Biochemist: The target is a YCII-related domain-containing protein from Micrococcaceae, possibly just one domain of it: MELRRISDWTTLVGARIELRQQGRPVCSGHVDAVTDDGAILWLVAPADKRRIYEKAEFYEAWAQEEQTGFHYRASLSPLNDH

The starting binder is a nanobody: EVQLVESGGGVVQPGGSLRLSCAASGFDYSISSMYWYRQAAGIERELIASINRNGTSHYVDSVKGRFTISRDNSENTMYLQMNSLRAEDTGLYYCAAVVRDGGGGDDTYYWGQGTLVTVSS

The two are predicted to dock like this:
């Protein structure tokens, strides 16, 4: 399973991500919300409080590329009903 | 109690300058990243600049070269120097910050009440 850095955080709502800082994994969880500008995200993990991560503090979001935007694209696809 | 209070807004002509201030209290300002947003009527708020605890700043392309963000940790105050103002810079300007709960609760994102900048000829 290969992760890629996702520079546009607005595509990540609902996705499972790994956060990294200075090249080091920090935590993983599901993105609960992202600001419209993509600068700030809220992360939820089973054993943790809802946490905020900021691009200004040099966090990076890493995900499988097929997870970005997937829940909206899948719901709009007619191929599932053929 | 967390407070962010903007000031310095006003009416200026195109090409003019304004300096906005954001006075912060109720949290550890020296280790927080600080943000400036603006909101034109009927539009979502837009991030325009940020400055982190080390003084590293970021700008969106539309203000780069015209606006300068700065911070004074001894006064718990952030500034936005706005030069070469244009009509599209008109809007409410908000400062914002992320505050960590020292008691282990959720992180919270705070906004100020905004200061109005009007650029008109």
């Amino acid at each position: 399973m290969e992760l890629r850095r996702i520079s546009d955080w607005t595509t990540l709502v609902g996705a499972r991500i790994e956060l990294r800082q200075q090249g080091r994994p920090v935590c993983s969880g599901h993105v609960d919300a992202v600001t419209d500008d993509g600068a700030i995200l809220w992360l939820v993990a089973p054993a943790d409080k809802r946490r905020i991560y900021e691009k200004a503090e040099f966090y990076e979001a890493w995900a499988q590329e097929e997870q970005t935007g997937f829940h909206y694209r899948a719901s709009l696809s007619p191929l599932n009903d053929h | 109690e967390v407070q962010l209070v903007e000031s310095g807004g006003g009416v200026v002509q195109p090409g003019g300058s304004l300096r906005l201030s954001c006075a912060a209290s109720g949290f550890d300002y020296s280790i927080s990243s600080m943000y400036w947003y603006r909101q034109a009527a009927g539009i979502e708020r837009e991030l325009i600049a940020s400055i982190n605890r080390n003084g590293t700043s970021h700008y969106v392309d539309s203000v780069k070269g015209r606006f300068t963000i700065s911070r004074d940790n001894s006064e718990n105050t952030m500034y936005l120097q706005m030069n070469s103002l244009r009509a599209e810079d008109t809007g409410l300007y908000y400062c914002a910050a992320v505050v960590r709960d020292g008691g282990g609760g959720d992180d919270t994102y705070y906004w100020g009440q905004g200061t109005l900048v009007t650029v008109s000829s």

Where do they meet?

Structural biologist: The target offers strand residues I40, W42, R51, I52 and E54, flanked by loops carrying D37, R50, A56, E57 and F58. The nanobody meets them with its three binding loops, the CDRs, and part of its framework. All structures and binding effects here come from computation rather than measurement. Numbering runs sequentially along each chain, without an antibody scheme.

Biochemist: Take S33N with Y35N in CDR1. The serine hydrogen-bonds to target E57, while the tyrosine rests against target I40, E54 and A56 and hydrogen-bonds to E54. What happens?

Structural biologist: The pair is predicted to diminish binding, so the starting design remains the current lead. No reliable pose emerges. Asparagine probably cannot fill the ring's space, though either replacement could be responsible.

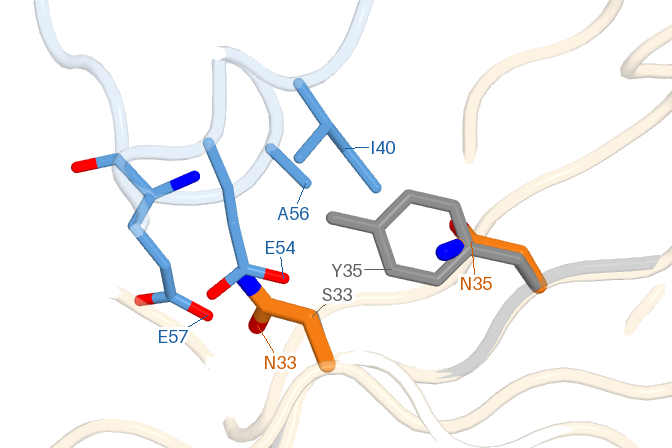
S33N and Y35N overlaid on the earlier pose near target I40, E54, A56 and E57, with old side chains gray, new ones orange and target residues blue. The close-ups each come from a single predicted structure, whose polar contacts are dashed; the discussion ignores those that don't recur across predictions.

Biochemist: What about T108S in CDR3, where threonine only grazes target I52?

Structural biologist: It is predicted to boost binding, and this design becomes the current lead. Serine grazes I52 too, so the contacts don't explain the gain.

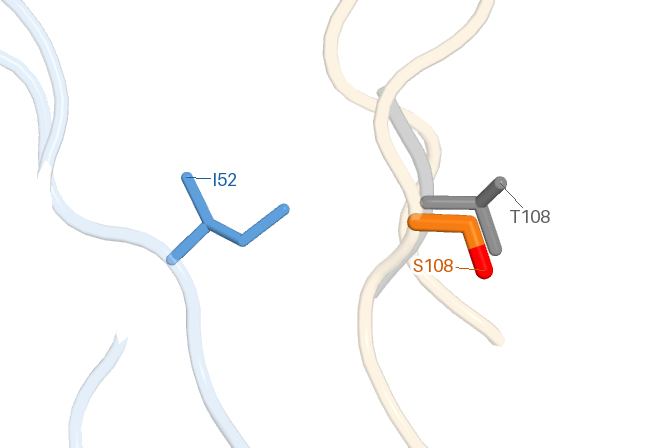
T108S beside target I52.

Biochemist: Suppose Y35K comes with N52Y. The old tyrosine covers target I40, E54 and A56, and the CDR2 asparagine touches A56 and hydrogen-bonds to its backbone.

Structural biologist: Predicted binding diminishes sharply, and neither is kept. The complex is too uncertain to assign contacts. Lysine might seem a match for acidic E54, but it lacks a flat packing surface, and a ring at binder position 52 may be too bulky.

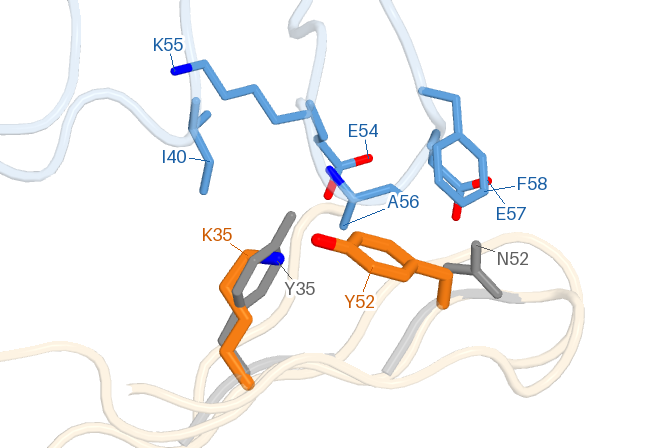
Y35K and N52Y overlaid on the earlier pose near target I40, E54, A56 and E57.

Biochemist: How do G104Q, D106Q and S108V fare in CDR3? The glycine brushes target K49, the aspartate lies against target R50 and hydrogen-bonds to its backbone, and the serine skims target I52.

Structural biologist: Together they are predicted to diminish binding greatly, leaving the current lead in place. There is no dependable pose. Losing a flexible glycine or an acid near this basic stretch could hurt, but the effects can't be separated.

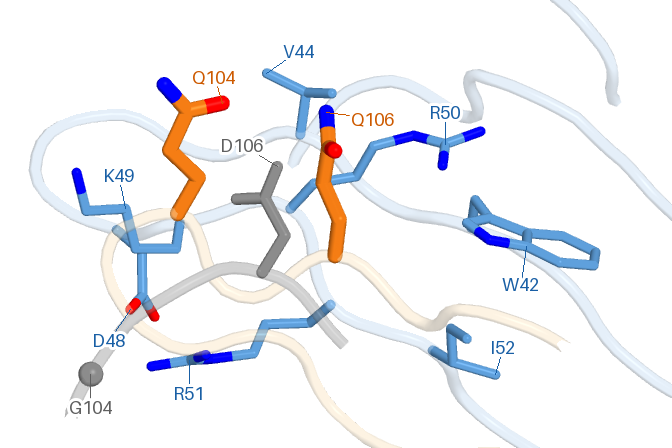
G104Q and D106Q overlaid on the earlier pose near target K49, R50, R51 and I52.

Biochemist: And N54Y with D106E? The CDR2 asparagine has no steady partner, while the aspartate holds target R50.

Structural biologist: This design is predicted to boost binding and takes over as the current lead. The new tyrosine meets target F58, and the glutamate lies against target K49. Binder Y35 loses target A56, and backbone hydrogen bonds disappear between binder R53 and target E57 and between binder D107 and target R50. Pairing aromatic rings may outweigh those losses, although the glutamate could also contribute.

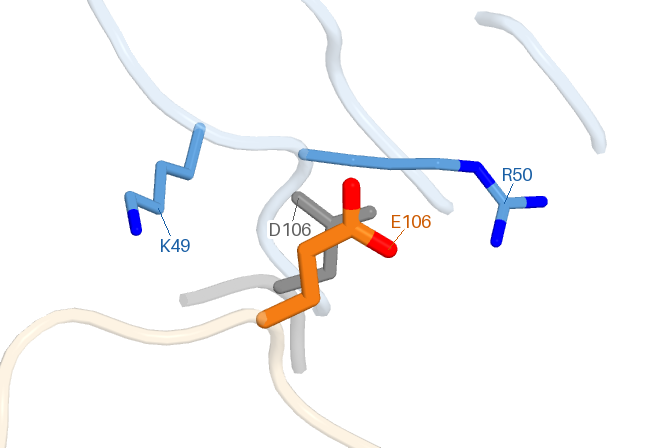
D106E beside target K49 and R50.

Biochemist: Consider H58W in CDR2 with G103S and Y109L in CDR3. Of the old residues, only the tyrosine steadily touches the target, at I40 and W42.

Structural biologist: Predicted binding gets a large boost, and all three join the current lead. Leucine covers the same hydrophobic pair, the other two still lack steady contacts, and framework Y37 gains packing against target D37. Leucine may fit the patch more snugly, but the contacts don't account for so large a gain or single out one replacement.

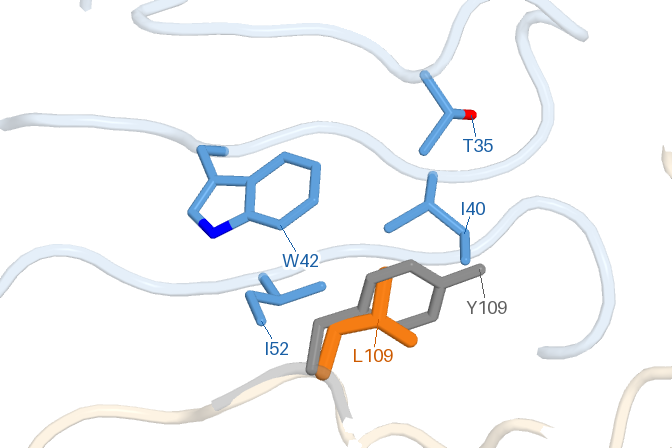
Y109L among target T35, I40, W42 and I52.

Biochemist: What does N52W do alone? That asparagine still touches target A56 and bonds to its backbone.

Structural biologist: It is predicted to diminish binding severely and is dropped. Tryptophan hydrogen-bonds to target E57 and presses against E57 and F58, while binder Y35 regains A56. However, the bond to the A56 backbone goes, and binder Y54 loses F58. The big ring seems to displace its neighbour while giving up a well-placed polar contact.

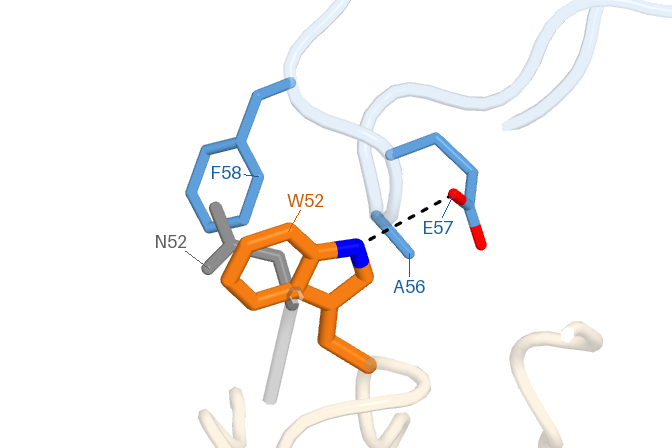
N52W beside target A56, E57 and F58.

Biochemist: Y35F removes just a hydroxyl. In the current lead, that group bonds to target E54, and the ring sits against I40 and E54.

Structural biologist: Binding is predicted to diminish, so tyrosine stays. Phenylalanine keeps the packing and adds target A56, and binder S33 now touches and hydrogen-bonds to E54, but binder Y54 loses target F58. The hydroxyl's bond to the carboxylate appears to be worth more than those additions.

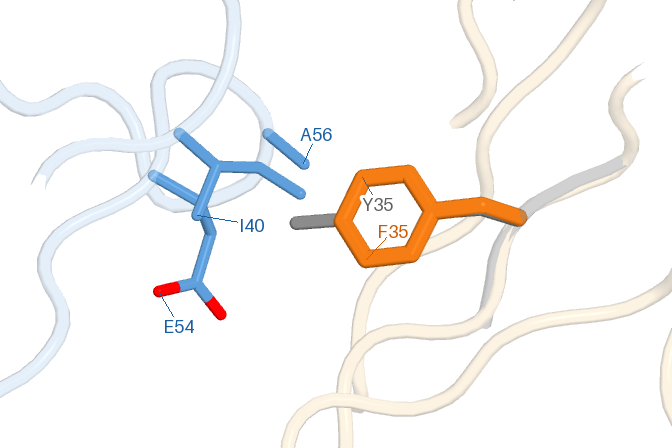
Y35F near target I40, E54 and A56, with the old binder overlaid on the new pose.

Biochemist: What about E106D with D107N? The glutamate now rests on target R50. The aspartate lies along target R51 and I52, forming a salt bridge with the former and a hydrogen bond to the latter's backbone.

Structural biologist: These are predicted to diminish binding and aren't carried forward. Binder D106 only brushes target K49, and N107 retains just the I52 packing. Binder G104 gains a backbone hydrogen bond to R51, while Y37 stops packing against target D37. Neutralizing the salt bridge is a plausible cause, though the shorter acid at 106 may matter too.

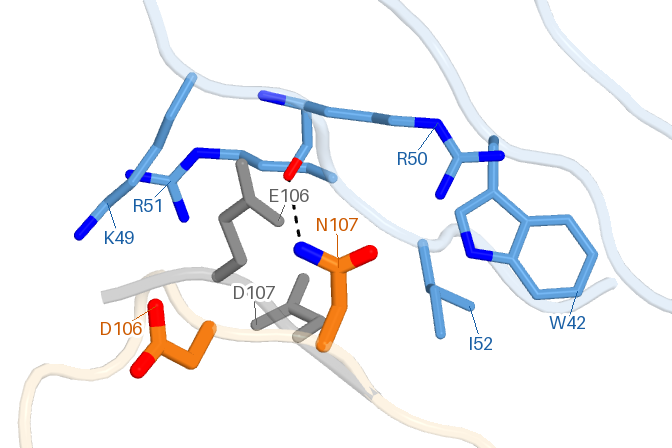
E106D and D107N near target K49, R50, R51 and I52.

Biochemist: And L109M, where leucine covers target I40 and W42?

Structural biologist: Methionine diminishes predicted binding, so leucine remains. It reaches the same pair, but binder Y37 loses its packing against target D37. A branched, less flexible side chain may seat this part of the interface better.

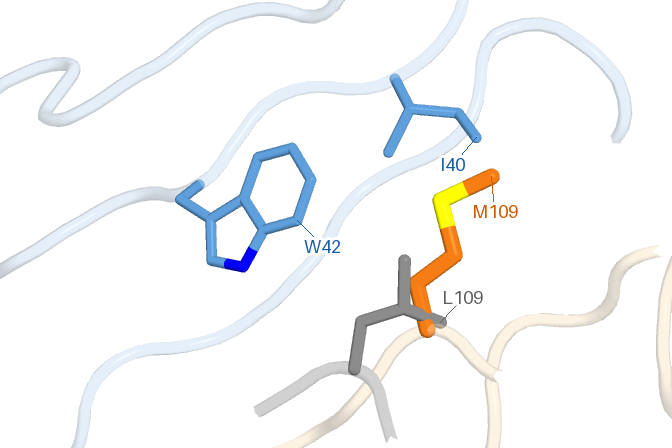
L109M beside target I40 and W42.

Biochemist: Another design combines S32P, N52Q and G104Y. The CDR1 serine skims target E57, the asparagine holds target A56, and the glycine's backbone hydrogen-bonds to target K49.

Structural biologist: Binding is predicted to diminish steeply, and the current lead stands. No trustworthy arrangement emerges. Adding proline and removing glycine could reshape the loops, while glutamine may overshoot the A56 backbone.

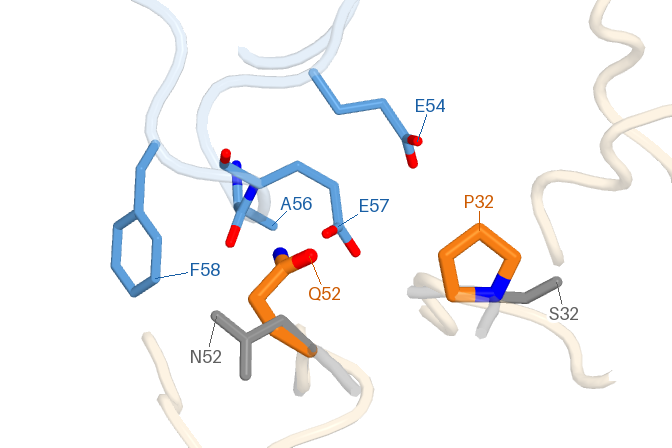
S32P and N52Q overlaid on the earlier pose near target E54, A56, E57 and F58.

Biochemist: How about Y54W, where the tyrosine leans on target F58?

Structural biologist: Predicted binding is essentially unchanged, and the current lead keeps tyrosine. Tryptophan maintains the F58 contact and also touches target E57. Either ring seems adequate, with no evident reward for extra size.

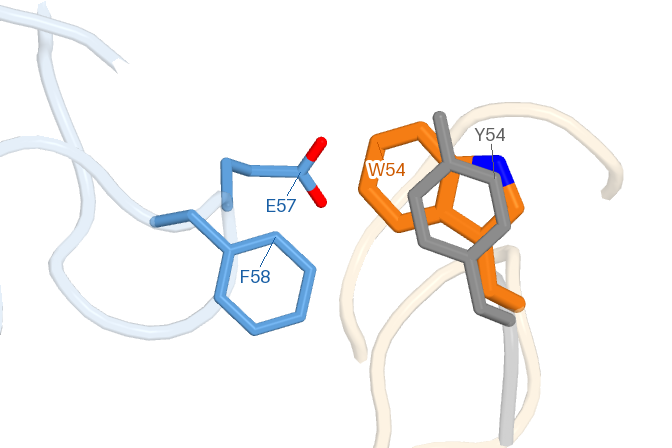
Y54W beside target E57 and F58.

Biochemist: Take S50I with V98N. The CDR2 serine just reaches target A56, and the CDR3 valine nestles against target I40, I52 and E54.

Structural biologist: That combination is predicted to diminish binding greatly and is set aside. Its placement is unresolved. A polar amide probably suits the two isoleucines poorly, and the larger residue at binder position 50 could crowd A56.

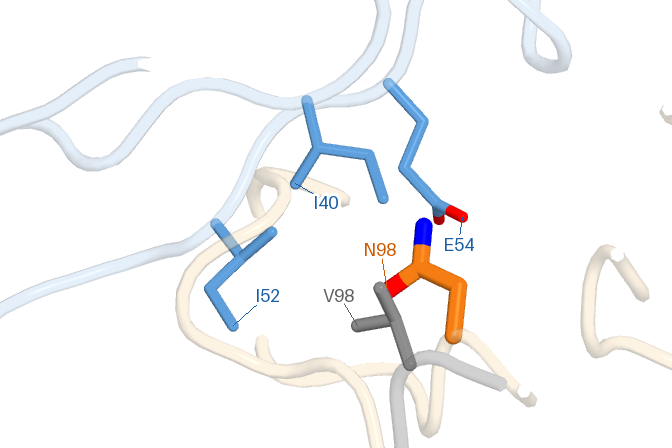
V98N overlaid on the earlier pose near target I40, I52 and E54.

Biochemist: What follows from R53Y in CDR2? The arginine forms a salt bridge with target E57.

Structural biologist: It sharply diminishes predicted binding, so arginine is retained. Tyrosine still touches E57 but cannot pair with its charge. As this is a lone replacement, it strongly suggests that the salt bridge matters.

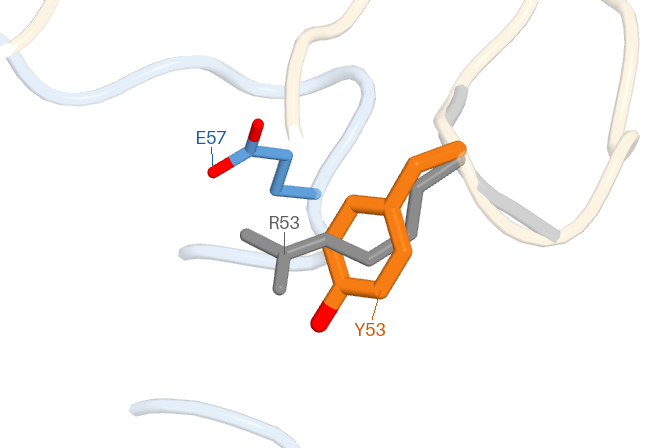
R53Y beside target E57, with the old binder overlaid on the new pose.

Biochemist: And G104T by itself, where the glycine's backbone bonds to target K49?

Structural biologist: Threonine is predicted to diminish binding severely, and glycine stays. As with the designs carrying glutamine or tyrosine here, no convincing pose appears. The loop may need a bend or a close approach that glycine allows most easily.

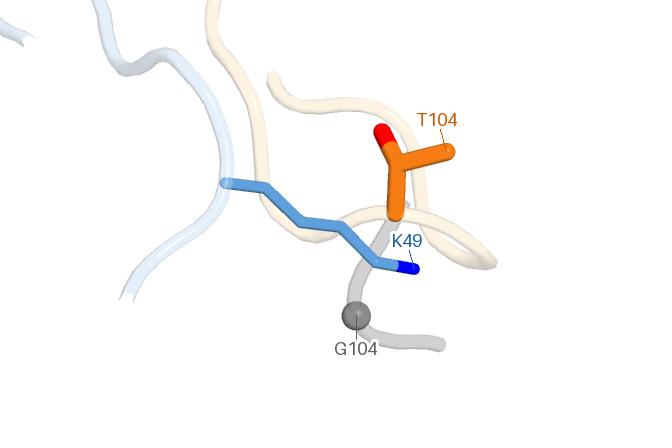
G104T overlaid on the earlier pose beside target K49.

Biochemist: What about Y35R, V98K and R100P? The tyrosine and valine both touch target I40 and E54, and the valine also meets target I52. The CDR3 arginine makes a salt bridge with E54 and hydrogen-bonds to the I52 backbone.

Structural biologist: Predicted binding is greatly diminished, so the current lead holds. The binder can't be placed reliably. The design likely pushes charges against hydrophobic residues, and proline can reproduce neither of the arginine's interactions, but their shares are unknown.

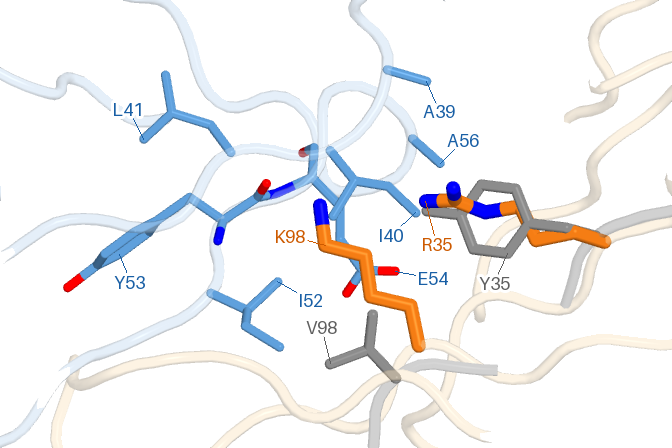
Y35R and V98K overlaid on the earlier pose near target I40, I52, E54 and A56.

Biochemist: Which design comes out best overall?

Structural biologist: The one carrying N54Y, H58W, G103S, D106E, T108S and Y109L. Its interface is modelled with confidence, and it is predicted to bind far better than the starting nanobody: EVQLVESGGGVVQPGGSLRLSCAASGFDYSISSMYWYRQAAGIERELIASINRYGTSWYVDSVKGRFTISRDNSENTMYLQMNSLRAEDTGLYYCAAVVRDGSGGEDSLYWGQGTLVTVSS

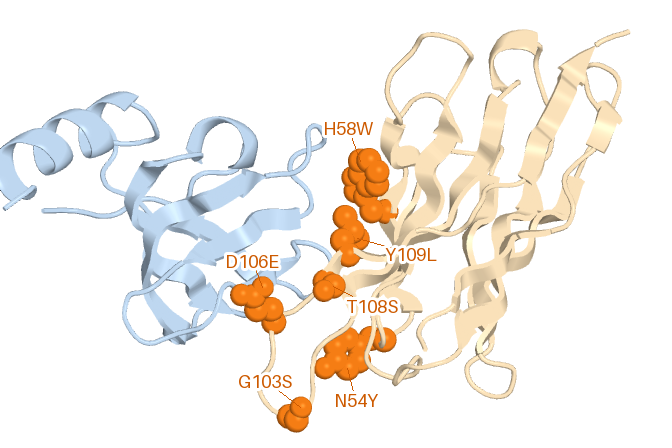
The whole final complex, with the target pale blue, the binder pale orange and side chains that differ from the start as orange spheres.

Biochemist: So what does this target want from a binder?

Structural biologist: The predictions favor a hydrophobic centre bordered by matched charges. Binder Y35, V98 and L109 cover the patch formed by target I40, W42 and I52. Tyrosine is preferred to phenylalanine at 35, where it bonds to target E54, and leucine to methionine at 109. Around them, binder R53 pairs with target E57, R100 with target E54, and D107 with target R51, although only R53 is tested alone. The best design also has glutamate at 106, beside target R50, and framework Y37 and L47 against target D37.

They also favor a compact asparagine at binder position 52 for the target's A56 backbone, an aromatic ring at 54 for target F58, and glycine at 104. They argue against bulk at 52, a side chain at 104 and the loss of salt bridges. Less certainly, since those replacements come in combinations, they disfavor asparagine or positively charged residues at 35 and 98.